Interviewer: The binder, a nanobody, covers a mostly helical surface and nearby loops on the Rho-GAP domain of human Rho GTPase-activating protein 44.

The target is: KPLEEHLTISGREIAFPIEACVTMLLECGMQEEGLFRVAPSASKLKKLKAALDCCVVDVQEYSADPHAIAGALKSYLRELPEPLMTFELYDEWIQASNVQEQDKKLQALWNACEKLPKANHNNIRYLIKFLSKLSEYQDVNKMTPSNMAIVLGPNLLWPQAEGNITEMMTTVSLQIVGIIEPIIQHADWFF

The starting nanobody is: QVQLVESGGGLVQAGGSLRLSCAASGRTFGRFAMAWFRRAPGKEREFVAAIKEYVEKTYYTDSVKGRFTISRDHAKNTVSLQMNSLRPEDTAVYYCAALSYNDEERSVSWSWGQGTRVTVSA

Designer: All structures and outcomes here are computed predictions, judged at the interface, rather than measurements. Numbering is sequential along each chain, and each step edits the reference, the best design so far.

Interviewer: In CDR1, F29 rests against target R37, N147 and V151. Does F29S favour or disfavour binding?

Designer: It favours predicted binding and is kept. Serine only grazes R37, which binder Y54 now contacts. The large ring appears unnecessary here.

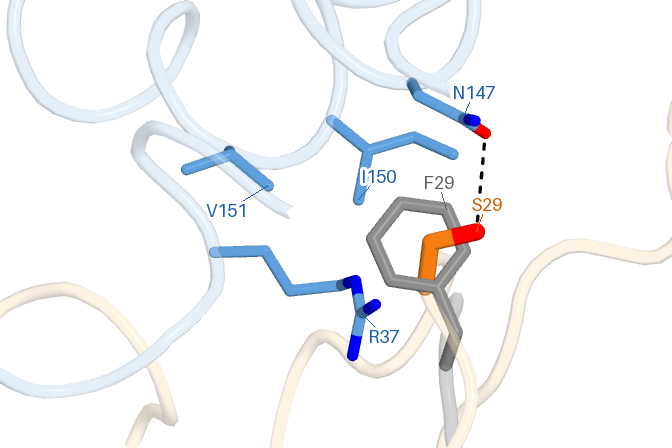
F29S, with the old side chain gray, the new one orange, and target R37, N147, I150 and V151 blue. In every panel, a dashed line is a polar contact in that particular model; the text follows the consensus of the predictions, so the two can differ.

Interviewer: In CDR2, K57 brushes target E162. What does K57I do to the interaction?

Designer: Nothing notable is predicted, so lysine stays. Isoleucine lies against target R78, perhaps trading one modest contact for another.

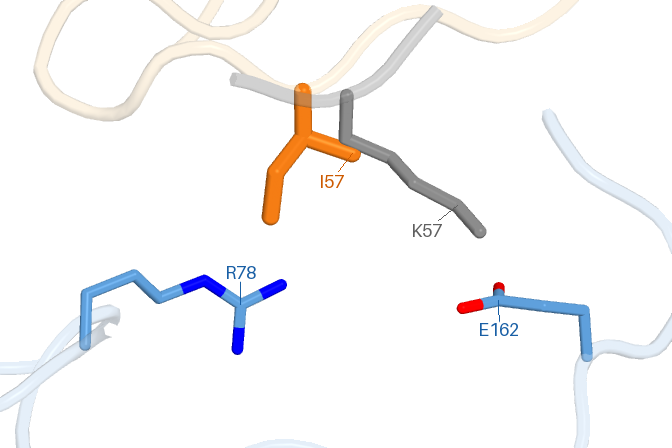
K57I with target R78 and E162.

Interviewer: K52 in CDR2 grazes target M169, while D103 in CDR3 hydrogen-bonds to target S146 near the like-charged E181. Following K52Y and D103E together, how does the binder compare?

Designer: It is predicted to bind better than the reference, and both edits carry forward. Y52 settles against M169, while E103 keeps the same neighbours. An aromatic ring plausibly suits methionine, but neither edit can be credited alone.

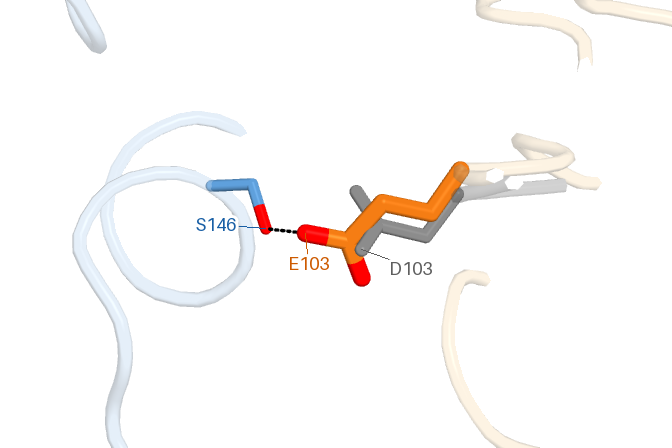
D103E with target S146.

Interviewer: F32 in CDR1 touches target I150, S173 and V177. Does F32Y improve recognition?

Designer: No, modelled recognition is about the same, and phenylalanine stays. Tyrosine hydrogen-bonds to the backbone of target M169 but loses V177, changes that may cancel.

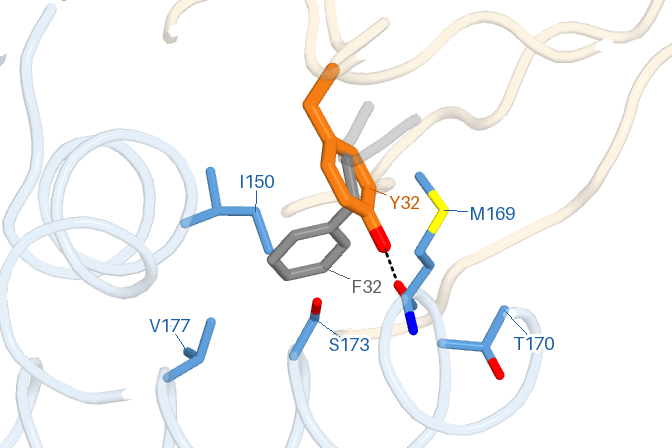
F32Y with target I150, M169, T170, S173 and V177.

Interviewer: Binder S29 now has no lasting contact. Does the S29W variant bind more tightly than the reference?

Designer: No, less tightly in the prediction, so it is dropped. Tryptophan reaches target G34, R37, K142 and M143, added contacts that don't explain the decline.

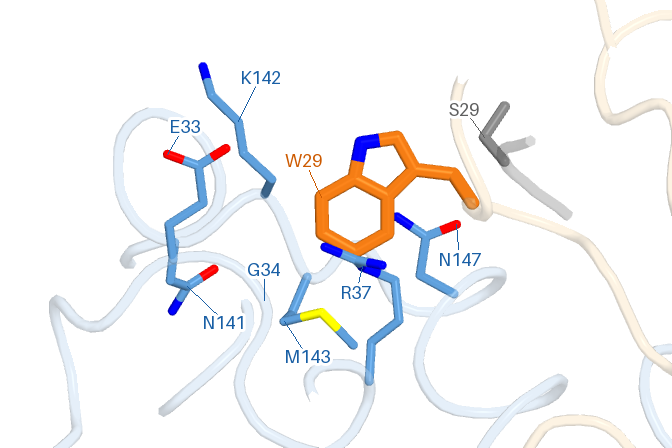
S29W with target residues including G34, R37, K142 and M143.

Interviewer: Y101 in CDR3 lies against target I150 and V177. Does Y101L favour or disfavour binding?

Designer: It disfavours predicted binding, so tyrosine stays. Leucine retains only I150, and is probably too short to span this hydrophobic patch.

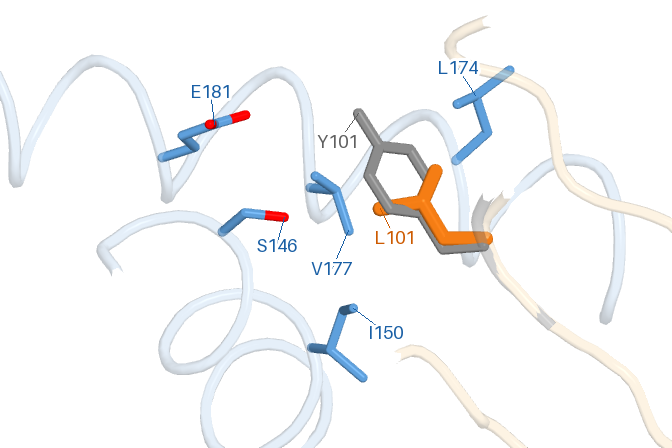
Y101L with target S146, I150, L174, V177 and E181.

Interviewer: Binder F32 still covers target I150, S173 and V177. What does F32A do?

Designer: It loosens the modelled interaction and is discarded. Alanine scarcely reaches I150 and S173, likely leaving a gap where the ring sits in the reference.

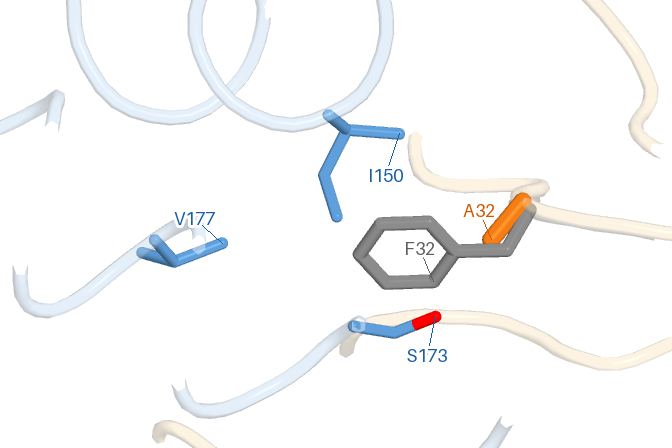
F32A with target I150, S173 and V177.

Interviewer: V108 in CDR3 contacts target T170, S173 and L174. Following V108L, how does the binder compare?

Designer: It is predicted to bind slightly better and becomes the reference. Leucine keeps T170 and L174 and may fit them more snugly. Contacts shift elsewhere too, with binder Y101 gaining a hydrogen bond to target S146, so the cause is uncertain.

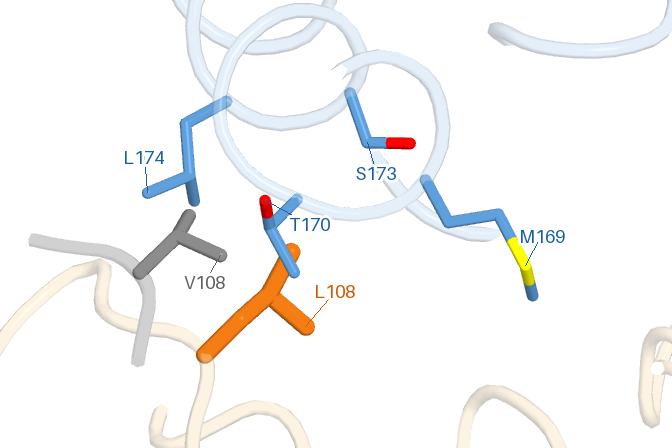
V108L with target M169, T170, S173 and L174.

Interviewer: In this reference, S29 still lacks a steady partner. Does S29W improve recognition here?

Designer: No, computed recognition is essentially unaffected, and serine stays. Tryptophan leans on target R37 and K142. Across both backgrounds, bulk here seems to add contact without benefit.

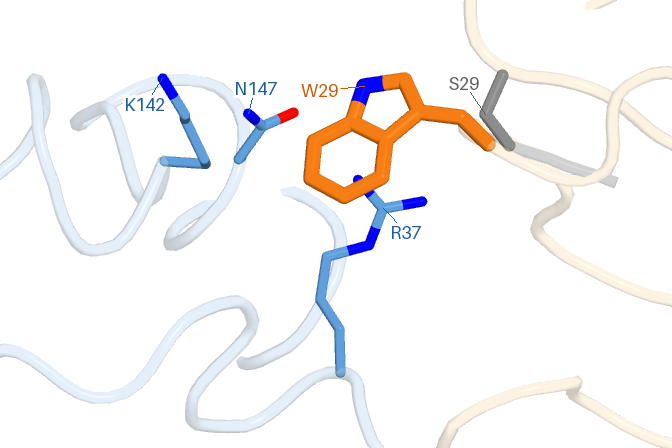
S29W with target R37, K142 and N147.

Interviewer: V55 in CDR2 lightly touches target V151 and N155. Does the V55R variant bind more tightly?

Designer: No, it is expected to bind far less tightly, so valine stays. Arginine meets target P154 and W158, while binder Y54 loses its contact with target R37 and its backbone hydrogen bond to K74. A long, positive side chain near target R78 may push the loop out of place.

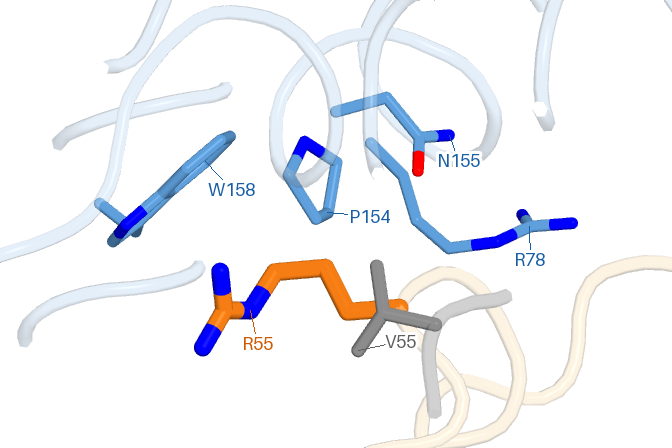
V55R, with the old binder laid onto the new pose, beside target R78, P154, N155 and W158.

Interviewer: Binder Y52 rests on target M169. Does Y52R favour or disfavour binding?

Designer: It strongly disfavours predicted binding and is dropped. Arginine instead hydrogen-bonds to the backbone of target I150, and binder framework residues F37 and F47 lose target T166. This largely nonpolar spot seems to prefer a ring to a charge.

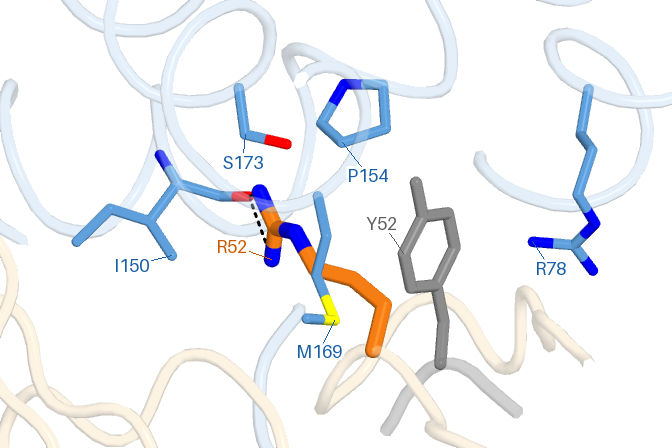
Y52R with target R78, I150, P154, M169 and S173.

Interviewer: Binder E103 now hydrogen-bonds to target T144 and N147 and touches S146. What does E103Y do to the interaction?

Designer: It loosens it in the prediction, so glutamate stays. Tyrosine hydrogen-bonds to target R37 and N147 and contacts S146 and I150, but gives up T144. A smaller, acidic group may fit this polar patch better.

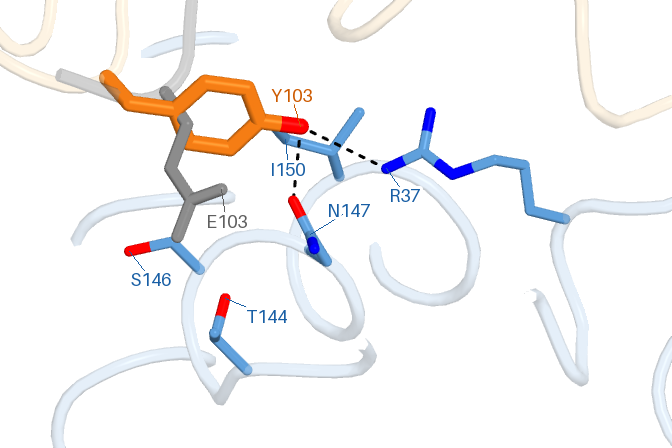
E103Y with target R37, T144, S146, N147 and I150.

Interviewer: Binder F32 now sits against target I150, P154 and S173. Following F32Y in this step, how does the binder compare?

Designer: It is predicted to bind slightly better, and the edit is kept. Tyrosine preserves all three contacts and adds a hydrogen bond to S173. Before V108L, the same edit gains a different bond and loses a contact, which may explain why it is neutral there.

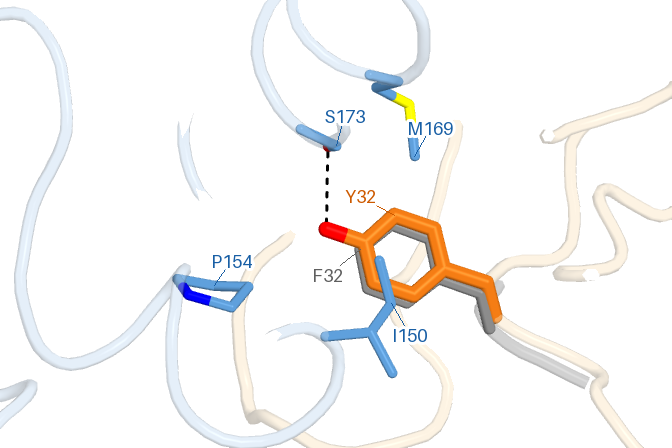
F32Y with target I150, P154, M169 and S173.

Interviewer: Y32L replaces that ring and its hydrogen bond to target S173. Does it improve recognition?

Designer: No, modelled recognition worsens, and tyrosine stays. Leucine holds only target I150. Together with alanine's result, this suggests that the site needs an aromatic ring's breadth.

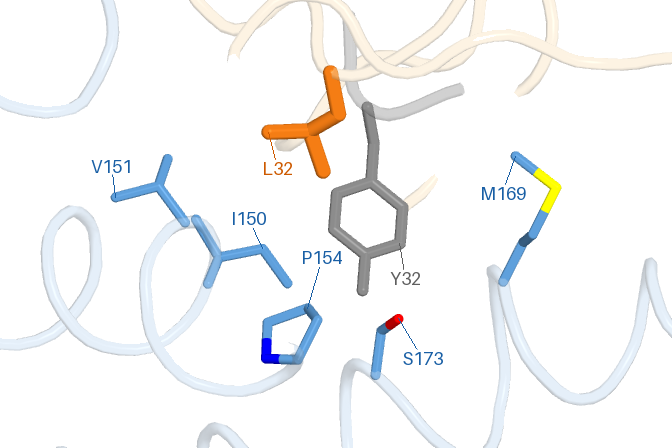
Y32L with target I150, V151, P154, M169 and S173.

Interviewer: Which design is best overall?

Designer: The one carrying F29S, F32Y, K52Y, D103E and V108L. Its predicted binding is far better than the starting design's, and its interface is modelled with confidence.

Its sequence is: QVQLVESGGGLVQAGGSLRLSCAASGRTSGRYAMAWFRRAPGKEREFVAAIYEYVEKTYYTDSVKGRFTISRDHAKNTVSLQMNSLRPEDTAVYYCAALSYNEEERSLSWSWGQGTRVTVSA

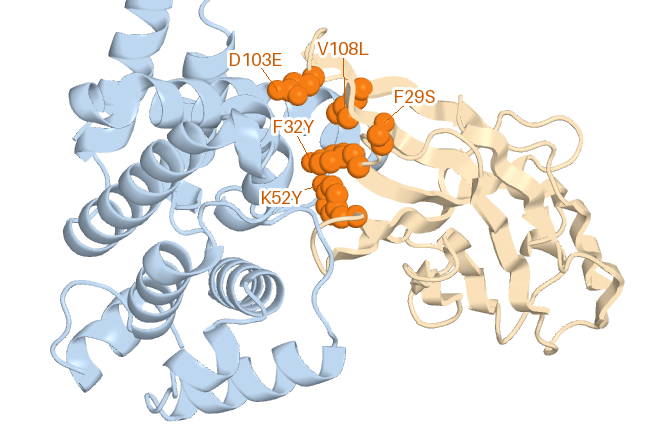
The whole final complex, with the target pale blue, the binder pale orange and side chains that differ from the start as orange spheres.

Interviewer: What does this target want from a binder?

Designer: The predictions favour aromatic rings over its hydrophobic helical face: binder Y52 on target M169, and Y32 and Y101 around target I150. Leucine has a slight edge over valine at binder position 108, and E103 suits the polar patch at target T144 and N147.

Other contacts are present but untested by edits. Binder F37, F47, Y59, L99 and W110 cover the target stretch from I165 to T170, binder Y54 meets target R37 and V151, and binder R106 forms a salt bridge with target E181.

The predictions also favour keeping binder position 29 small, and avoiding arginine at 52 or 55, tyrosine at 103, and loss of the ring at 32 or 101.